# Antibody variants against nitrogen regulatory protein P-II

The target was nitrogen regulatory protein P-II: MIQKVEAIIRTEKLDIVINNLNEINCNGITVVDVKGHGNQMGLTEKYRGNTYKIDLIPKIKLEIITEDTKVDEIIQVIRDSAYTGAIGDGKIFISEVEEVIRIRTGEKGIDAI

The starting Fv, numbered sequentially along each chain, was: VH: QVQLQESGPGLVKPSETLSLTCTVSGFSLSDNWGHWVRQAPGKGLEWLGVITSVGYTNYNTPFTSRLTISVDTSKNQFSLKLSSVTAADTAVYYCARSYGFFIDHWGQGTLVTVSS VL: EIVLTQSPDFQSVTPKEKVTITCRASQSVEVALHWYQQKPDQSPKLLIKHVSVLESGIPSRFSGSGSGTDFTLTINSLEAEDAATYYCQQHLQRPWTFGQGTKLEIK

Predicted complex (target, then binder):
Amino acid sequence: MIQKVEAIIRTEKLDIVINNLNEINCNGITVVDVKGHGNQMGLTEKYRGNTYKIDLIPKIKLEIITEDTKVDEIIQVIRDSAYTGAIGDGKIFISEVEEVIRIRTGEKGIDAI
Amino acid sequence: QVQLQESGPGLVKPSETLSLTCTVSGFSLSDNWGHWVRQAPGKGLEWLGVITSVGYTNYNTPFTSRLTISVDTSKNQFSLKLSSVTAADTAVYYCARSYGFFIDHWGQGTLVTVSS
Amino acid sequence: EIVLTQSPDFQSVTPKEKVTITCRASQSVEVALHWYQQKPDQSPKLLIKHVSVLESGIPSRFSGSGSGTDFTLTINSLEAEDAATYYCQQHLQRPWTFGQGTKLEIK
């Protein structure tokens, strides 16, 4: 079964997460710059004595397509690498992928990953 | 239930190779990491190295020339070979597993004495 | 290599007292700092992960705090069974390293 792992992480955690995923031979990682509006109560920006609420915060999204047997290890590596303990550490989303097709060859499924 | 058990000779002669095996049950080495940690008598814990789920290894700096960690997934085993041993290598050797970055299960340990 | 230095090396303690053990890293380990307990003649056991998160089954009298380079393990109302050696460990940078240990003995 083919699955997609999507992880929203702090921008400063990108390098350590990627390096640690390489140590388990997790290849084919797509990196997307995103902005998130999270439930980060009390997050404020102060400027010249005024307090402003920040609506969107820069984050990194990782996208990984892999076999279901590898998903749990990938999740644990991402969690341990990106962890700070603070609100805003991010989230990991797991979804089933119906089909993967390699554009160059037309290969499908596991062979196209 | 997760279990790890060290096995191997308790006595090794100086200059020879110390060889230990960790037999595991309750988890798969294909998605867990195997560690070796040792403890000299009366001393603290010393991390020796790790083998990842895909066979990638990383060793503590003093051991890079002498240490080999390997895995045999068909036997649910990973192993340690430490070459050119001296009396300073006398210790209790622990195998351990991590799921990600936490060593959360340890074997009971086996004493290896390096002596003539 | 990141060196972890614990203090004290040894402490003789009385049941029901509060006990504090410190761990200092030679450079920042952020929150990648964990605590293990090793009772006499036993294997180490994970107590606390990521500075302050108790492992399942660990009594609430154990707590951890700190970040960066300075970390503390606290035992509130010590019990006799807590007589053991305690180690901090970091995983931010290879090689992973342990502190030298802090031995607690009951008076």
């Amino acid at each position: 079964m083919i699955q997609k792992v999507e992880a929203i992480i702090r921008t400063e955690k990108l390098d350590i997460v990627i390096n640690n995923l390489n140590e388990i031979n997790c290849n084919g990682i797509t990196v997307v710059d995103v902005k998130g509006h999270g439930n980060q109560m009390g997050l404020t920006e102060k400027y010249r004595g005024n307090t402003y609420k920040i609506d969107l915060i820069p984050k990194i999204k990782l996208e990984i397509i892999t076999e279901d047997t590898k998903v749990d290890e990938i999740i644990q590596v991402i969690r341990d690498s990106a962890y700070t303990g603070a609100i805003g550490d991010g989230k990991i989303f797991i979804s089933e992928v119906e089909e993967v097709i390699r554009i160059r060859t037309g290969e499908k499924g596991i062979d196209a990953i | 239930q997760v279990q790890l058990q060290e096995s191997g000779p308790g006595l090794v002669k100086p200059s020879e190779t110390l060889s230990l095996t960790c037999t595991v049950s309750g988890f798969s080495l294909s998605d867990n990491w195997g560690h070796w940690v040792r403890q000299a008598p009366g001393k603290g814990l010393e991390w020796l190295g790790v083998i990842t789920s895909v066979g990638y290894t990383n060793y503590n700096t003093p051991f890079t020339s002498r240490l080999t960690i390997s895995v045999d997934t068909s036997k649910n085993q990973f192993s340690l070979k430490l070459s050119s041993v001296t009396a300073a290598d006398t210790a209790v050797y622990y195998c351990a597993r991590s799921y990600g970055f936490f060593i959360d299960h340890w074997g009971q340990g086996t004493l290896v004495t390096v002596s003539s | 290599e990141i060196v972890l230095t614990q203090s004290p090396d040894f402490q003789s303690v009385t049941p029901k007292e509060k006990v504090t053990i410190t761990c200092r890293a030679s450079q920042s380990v952020e929150v990648a700092l964990h605590w293990y307990q090793q009772k006499p003649d036993q294997s180490p056991k994970l107590l606390i992960k990521h500075v302050s998160v108790l492992e399942s089954g660990i009594p609430s009298r154990f707590s951890g705090s700190g970040s960066g380079t300075d970390f503390t393990l606290t035992i509130n109302s010590l019990e006799a069974e807590d007589a053991a050696t305690y180690y901090c460990q970091q995983h931010l940078q290879r090689p992973w390293t342990f502190g030298q240990g802090t031995k607690l003995e009951i008076k």

All structures and effects on binding described here were computed predictions, and none was measured.

## CDR-L1 and CDR-H3

In the first trial, VL Glu30Ser in CDR-L1 was predicted to be a setback. It traded a carboxylate for a short, neutral side chain, but neither this variant nor the starting antibody could be placed reliably on the target, so no contacts explained the difference. The start remained the incumbent, the best design so far and the parent of the next variant.

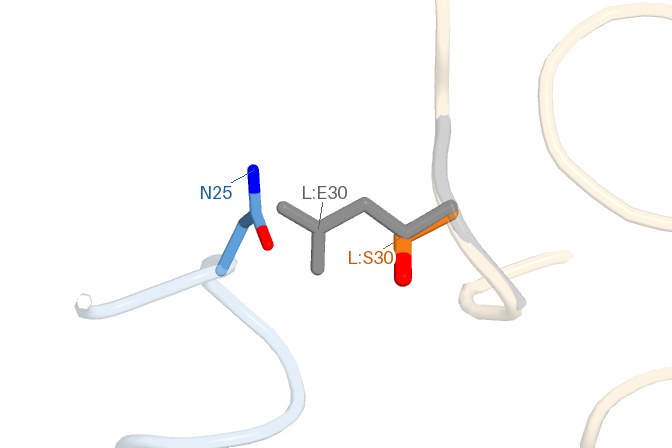
VL Glu30Ser near target Asn25, with the old binder laid onto the new pose, the old side chain gray, the new one orange and the target blue. Only one of the repeated predictions is pictured each time, with dashes for its possible hydrogen bonds; some don't hold up in repeat predictions, and the text doesn't count them.

Applied to the incumbent, VH Tyr99Phe in CDR-H3 favored binding in the model and was carried forward. The complex now had a well-defined arrangement, with the phenyl ring lying against Asp72, Glu73 and Gln76 on a target helix. Even polar residues offer methylene groups for a ring to rest on, and the tyrosine hydroxyl may have been awkward to accommodate there.

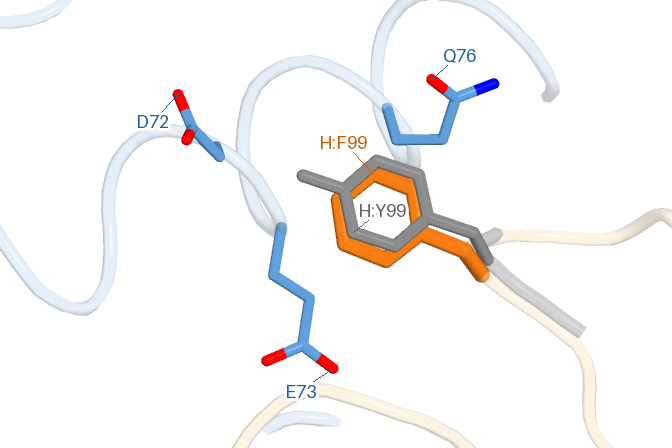
VH Tyr99Phe beside target Asp72, Glu73 and Gln76.

Introduced into the new incumbent, VH Phe99Leu produced a large predicted loss in binding. Without the ring against target Asp72, Glu73 and Gln76, the placement became uncertain again. Leucine is also hydrophobic, so the site probably needed phenylalanine's broad, flat face.

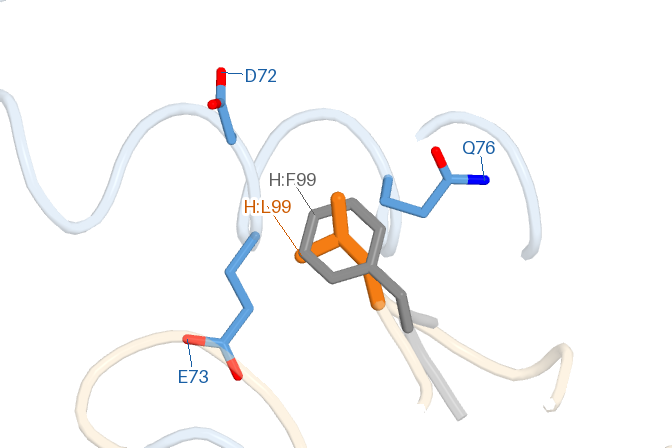
VH Phe99Leu with target Asp72, Glu73 and Gln76.

## Across the VH loops

Incorporating VH Ser30Lys and Asp31Arg in CDR-H1, together with VH Val54Gln in CDR-H2, was expected to reduce affinity sharply. The two CDR-H1 residues had only grazed target Glu73, while the valine had rested on target Ile24 and Asn25. Positive charges near a glutamate looked reasonable, yet the variant had no dependable binding mode. Either the added bulk or the loss of a small hydrophobic contact could have been responsible.

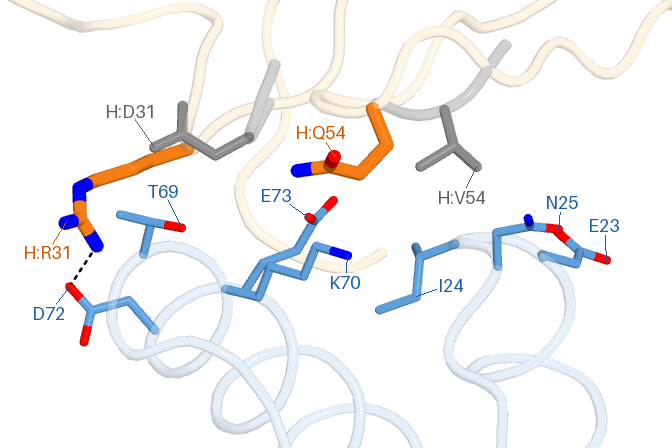
VH Val54Gln and Asp31Arg with target Glu23, Ile24, Asn25, Thr69, Lys70, Asp72 and Glu73.

Our model suggested that VH Phe101Leu in CDR-H3 greatly enhanced recognition of the target, and this variant became the incumbent. Phenylalanine had contacted target Asn20, Val77 and Asp80. Leucine kept Asn20 and Asp80, exchanged Val77 for Ser81, and preserved the hydrogen bond from its own backbone to Asp80. The smaller side chain probably fitted more comfortably between the two helices bearing these residues.

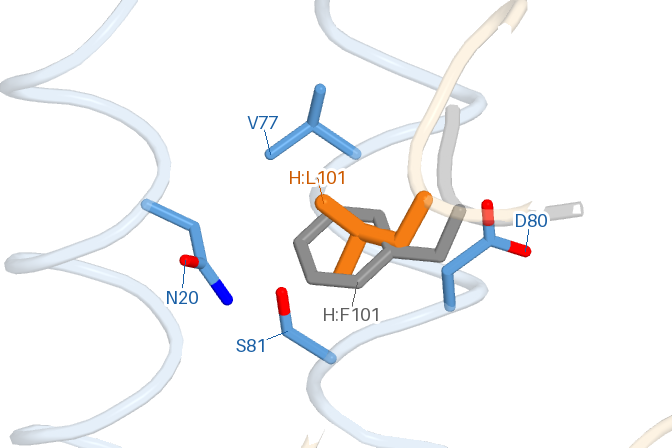
VH Phe101Leu among target Asn20, Val77, Asp80 and Ser81.

## The target loops at Tyr83 and Asn25

When introduced into this binder, VL Val31His in CDR-L1 severely impaired predicted binding. Valine had sat against Tyr83 and Thr84 in a target loop, whereas the histidine variant could not be docked with confidence. A rigid, polar ring may have been a poor substitute at this aliphatic contact.

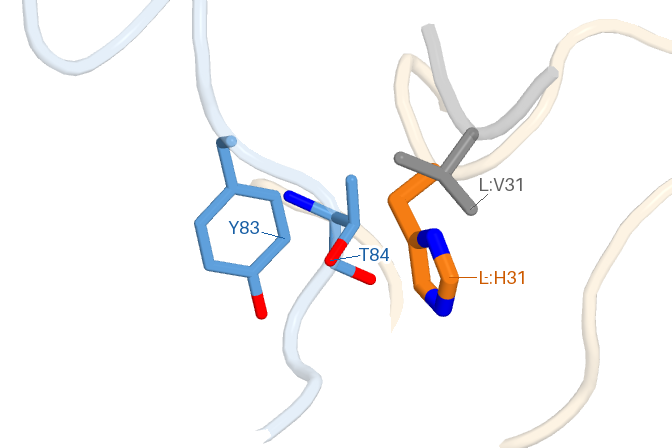
VL Val31His beside target Tyr83 and Thr84.

VH Tyr56Phe in CDR-H2 was likely a major setback, by the model's estimate. Tyrosine had leaned on target Glu23 and Asn25 and formed a hydrogen bond with the latter. Removing only the hydroxyl left the complex poorly defined, which suggested that this position needed a polar group able to reach the target.

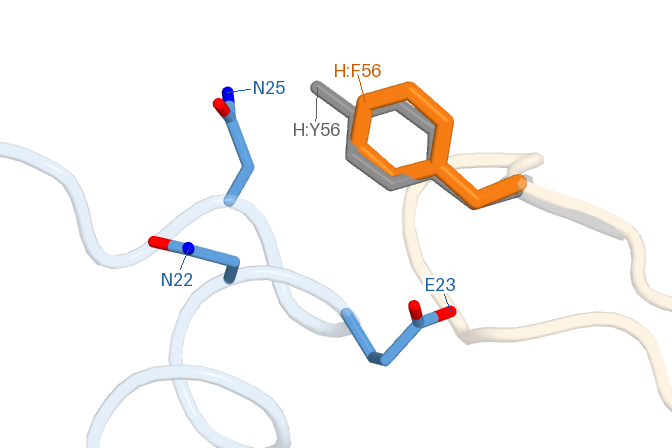
VH Tyr56Phe, laid onto the earlier design's pose, with target Asn22, Glu23 and Asn25.

Applied to the incumbent, VL His50Tyr in CDR-L2 strongly disfavored modelled binding. Histidine had touched target Asp80 and Tyr83 and hydrogen-bonded to the Asp80 backbone. No reliable pose emerged with tyrosine, which was perhaps too long to put its polar group where the imidazole had been.

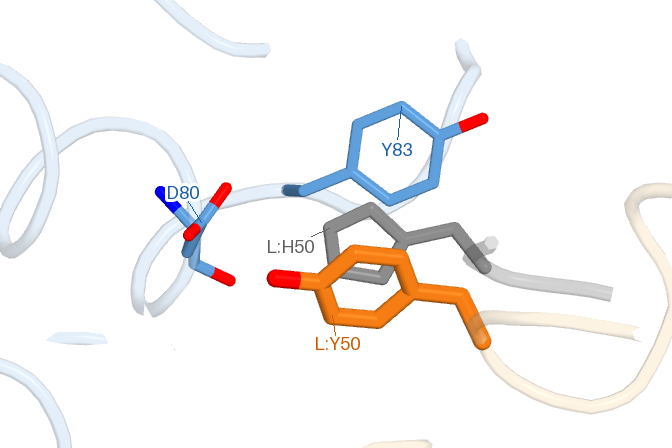
VL His50Tyr beside target Asp80 and Tyr83.

Introduced into the incumbent, VL Val31Gln produced a large loss in computed binding. Valine's contact with target Tyr83 and Thr84 gave way to an unresolved interface. Since flexible glutamine fared badly too, polarity seemed a likelier problem at this position than histidine's rigidity.

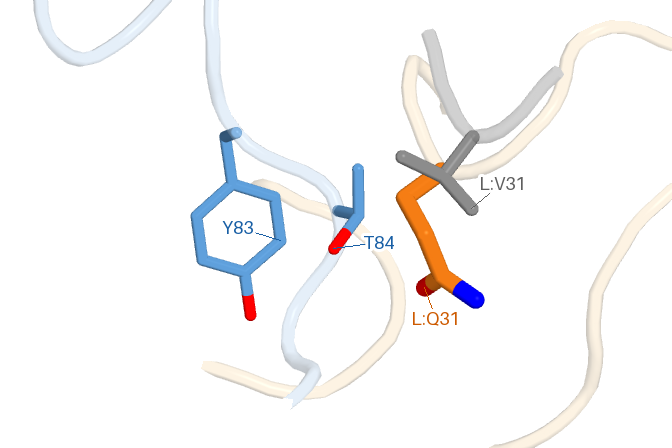
VL Val31Gln with target Tyr83 and Thr84.

## CDR-H3 and the surrounding loops

Incorporating VH Phe99Met with VL Val31Ala and VL Val53Ile was predicted to reduce affinity greatly. The set removed the ring from target Asp72, Glu73 and Gln76, shortened the side chain facing target Tyr83 and Thr84, and enlarged a CDR-L2 residue that had only brushed Tyr83. Lost packing was a plausible cause, but the resulting pose was uncertain and no single mutation could be blamed.

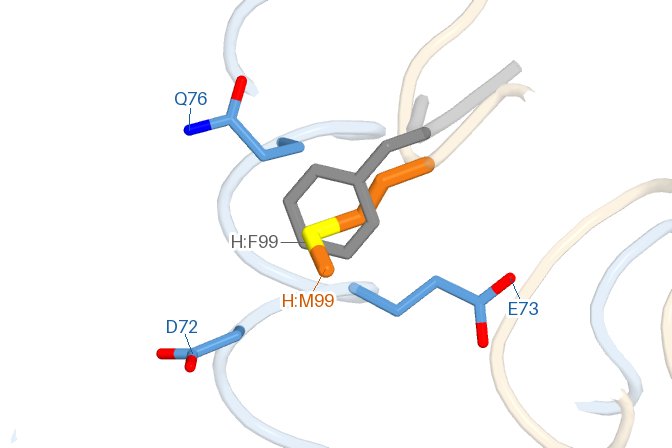
VH Phe99Met with target Asp72, Glu73 and Gln76.

Our model suggested that VH Thr52Asn, Tyr56Glu and Phe99Tyr together badly hindered recognition. In CDR-H2, the threonine had contacted target Glu23 and hydrogen-bonded to its backbone, while VH Tyr56 had bonded to target Asn25. The variant gave no trustworthy contacts. Its new glutamate might have repelled target Glu23, and it also restored the tyrosine that had done worse than phenylalanine at VH 99.

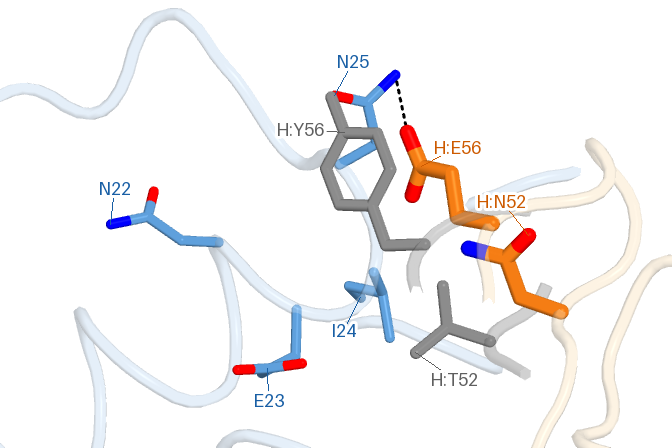
VH Tyr56Glu and Thr52Asn with target Asn22, Glu23, Ile24 and Asn25.

When introduced into the incumbent, VH Thr52Ile, VH Phe99Leu and VL Glu30Asp greatly impaired predicted binding. Isoleucine offered no hydroxyl to the backbone of target Glu23, and aspartate shortened a side chain that had formed a salt bridge with target Lys13. The model found no convincing pose, but the leucine had been very damaging alone, so little could be concluded about its companions.

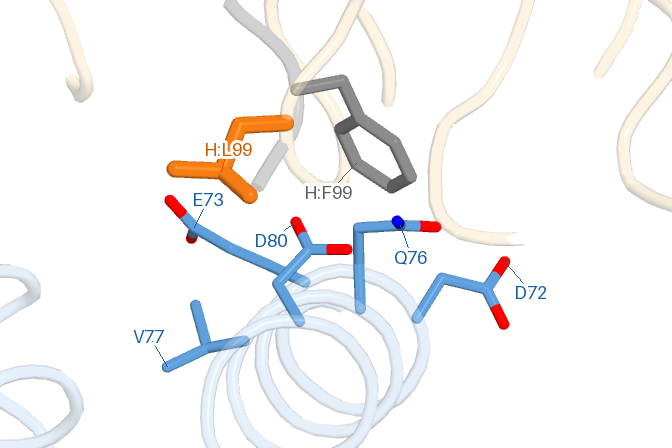
VH Phe99Leu with target Asp72, Glu73, Gln76, Val77 and Asp80.

## Around target Asp80

VL His50Phe was predicted to be a large setback. Histidine's contacts with target Asp80 and Tyr83 had no clear counterpart in the poorly placed variant. Phenylalanine kept a flat ring but was larger and lacked nitrogens, so aromatic character alone seemed insufficient.

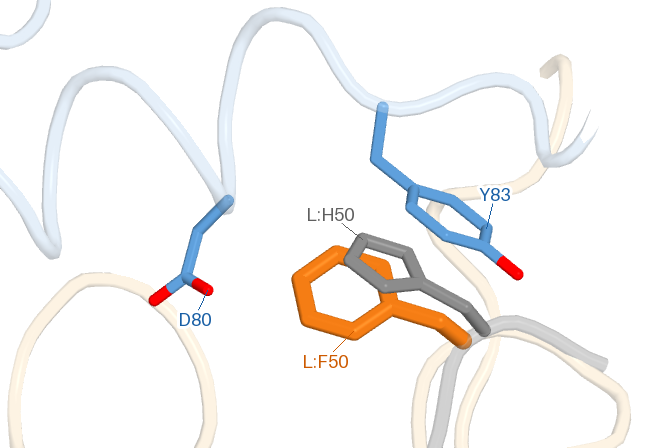
VL His50Phe, laid onto the earlier design's pose, with target Asp80 and Tyr83.

Applied to the incumbent, VH Leu101Ile heavily disfavored computed binding. Leucine had nestled among target Asn20, Asp80 and Ser81, yet its isomer left the docking in doubt. With volume unchanged, shape was the likely cause: branching next to the backbone may have disturbed either the fit or the main-chain hydrogen bond to Asp80.

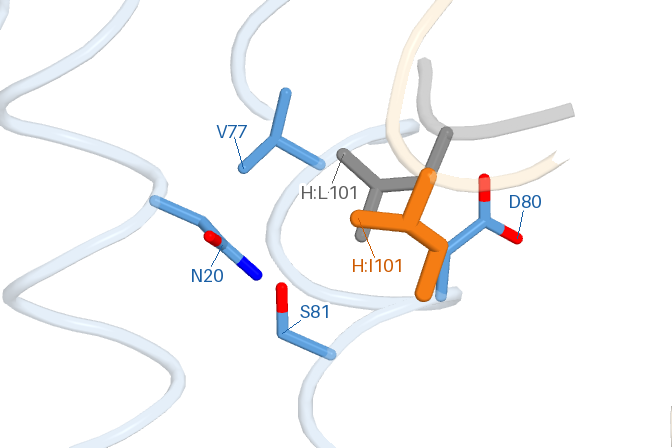
VH Leu101Ile among target Asn20, Val77, Asp80 and Ser81.

Introduced into the incumbent, VH Phe102Ile in CDR-H3 produced a predicted gain in binding and was kept. Both side chains lay against target Asp80, and VL His50 actually lost its hydrogen bond to that residue's backbone. The contacts therefore did not explain the gain.

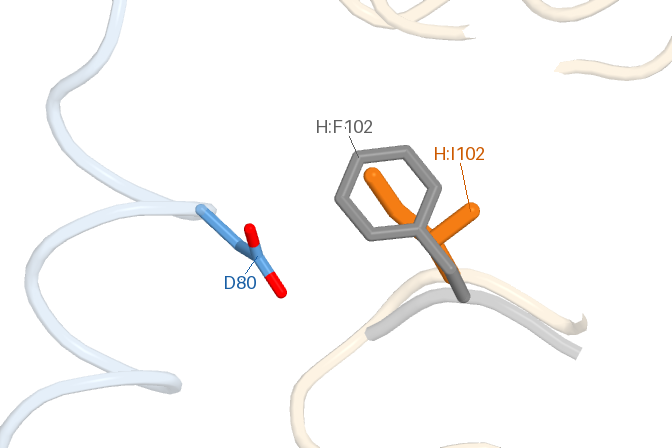
VH Phe102Ile beside target Asp80.

Incorporating VL His50Asn into this new incumbent was expected to reduce affinity markedly. Even without its hydrogen bond, histidine had still rested against target Asp80 and Tyr83, whereas asparagine yielded no credible complex. With two larger rings and a smaller amide all disfavored, the site appeared to need imidazole's particular combination of size and polarity.

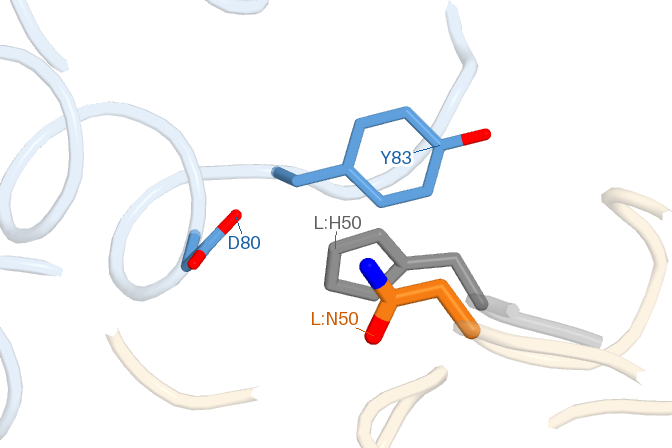
VL His50Asn with target Asp80 and Tyr83.

## The loops flanking CDR-H3

Our model suggested that VH Asp31Asn, VH Tyr56Lys and VL His91Arg together enhanced recognition, and all three passed into the incumbent. At VH 31, an aspartate lying against target Glu73 became an asparagine hydrogen-bonded to the backbone of target Thr69. The lysine kept tyrosine's contact with target Glu23 and its hydrogen bond to Asn25, and added a bond to the backbone of target Asn22. In CDR-L3, where histidine had scarcely reached target Asp80, arginine lay against it and hydrogen-bonded to its backbone. Meanwhile, VH Leu101 lost contact with target Ser81. Each mutation made the binder more positive near an acidic residue, which plausibly helped, although their contributions could not be separated.

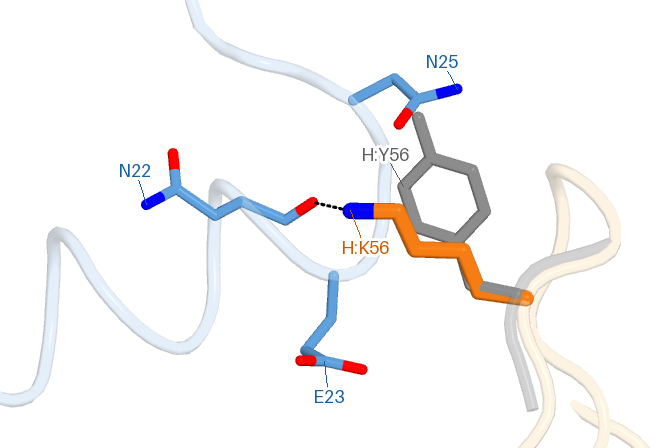
VH Tyr56Lys with target Asn22, Glu23 and Asn25.

When introduced into this binder, VL Val31Met had essentially no effect on predicted binding, and the incumbent kept its valine. Methionine met the same target residues, Tyr83 and Thr84. Elsewhere, VL His50 gained a hydrogen bond to target Asp80, while VH Thr52 lost its packing against target Glu23. Tolerance of a longer nonpolar side chain supported the idea that histidine and glutamine had suffered for their polarity, though they were tested in an earlier background.

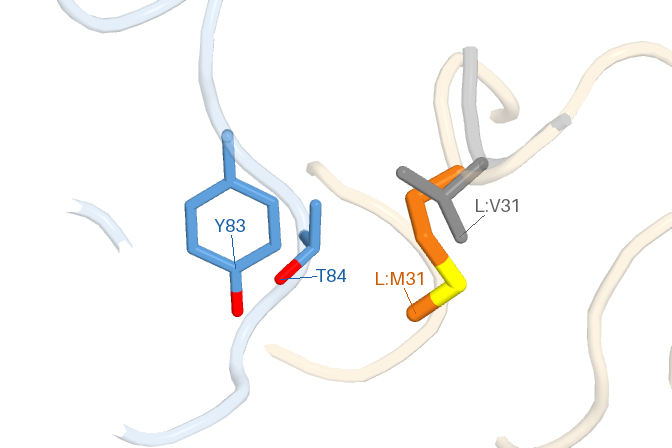
VL Val31Met beside target Tyr83 and Thr84.

## The whole interface

The best design carried VH Asp31Asn, Tyr56Lys, Tyr99Phe, Phe101Leu and Phe102Ile, along with VL His91Arg. It had a confidently predicted interface and ranked far above the start.

Its sequence was: VH: QVQLQESGPGLVKPSETLSLTCTVSGFSLSNNWGHWVRQAPGKGLEWLGVITSVGKTNYNTPFTSRLTISVDTSKNQFSLKLSSVTAADTAVYYCARSFGLIIDHWGQGTLVTVSS VL: EIVLTQSPDFQSVTPKEKVTITCRASQSVEVALHWYQQKPDQSPKLLIKHVSVLESGIPSRFSGSGSGTDFTLTINSLEAEDAATYYCQQRLQRPWTFGQGTKLEIK

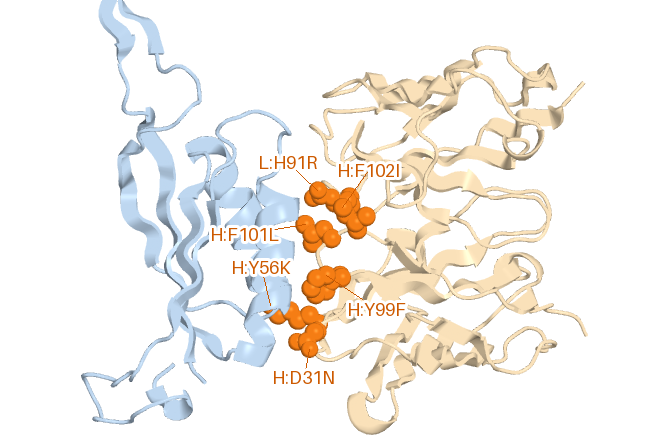
The final complex, with the target pale blue, the binder pale orange and the side chains that differ from the start as orange spheres.

The predictions favored a precisely shaped, hydrophobic CDR-H3 against the target's helices: phenylalanine at VH 99, leucine at VH 101 and isoleucine at VH 102. Near target Tyr83, they favored histidine at VL 50 and a nonpolar residue, valine or methionine, at VL 31.

Around these, the model preferred hydrogen-bond donors and positive charge suited to an acidic surface. VH 56 did well with a long donor reaching target Asn25, either tyrosine or, alongside VH Asn31 and VL Arg91, lysine. Other contacts were present without their contributions being isolated. VH Trp33 and Ser53 hydrogen-bonded to target Glu73, and VH Thr52 to the backbone of target Glu23. VL Glu30 and Arg94 formed salt bridges with target Lys13 and Glu23, respectively, while VH Val54 met target Ile24 and VL Leu92 met target Ile16.

The predictions argued against histidine or glutamine at VL 31, and against several seemingly conservative choices: tyrosine or leucine at VH 99, phenylalanine or isoleucine at VH 101, phenylalanine at VH 56, and tyrosine, phenylalanine or asparagine at VL 50. On this surface, one hydroxyl or a shifted methyl group was enough to change modelled binding substantially.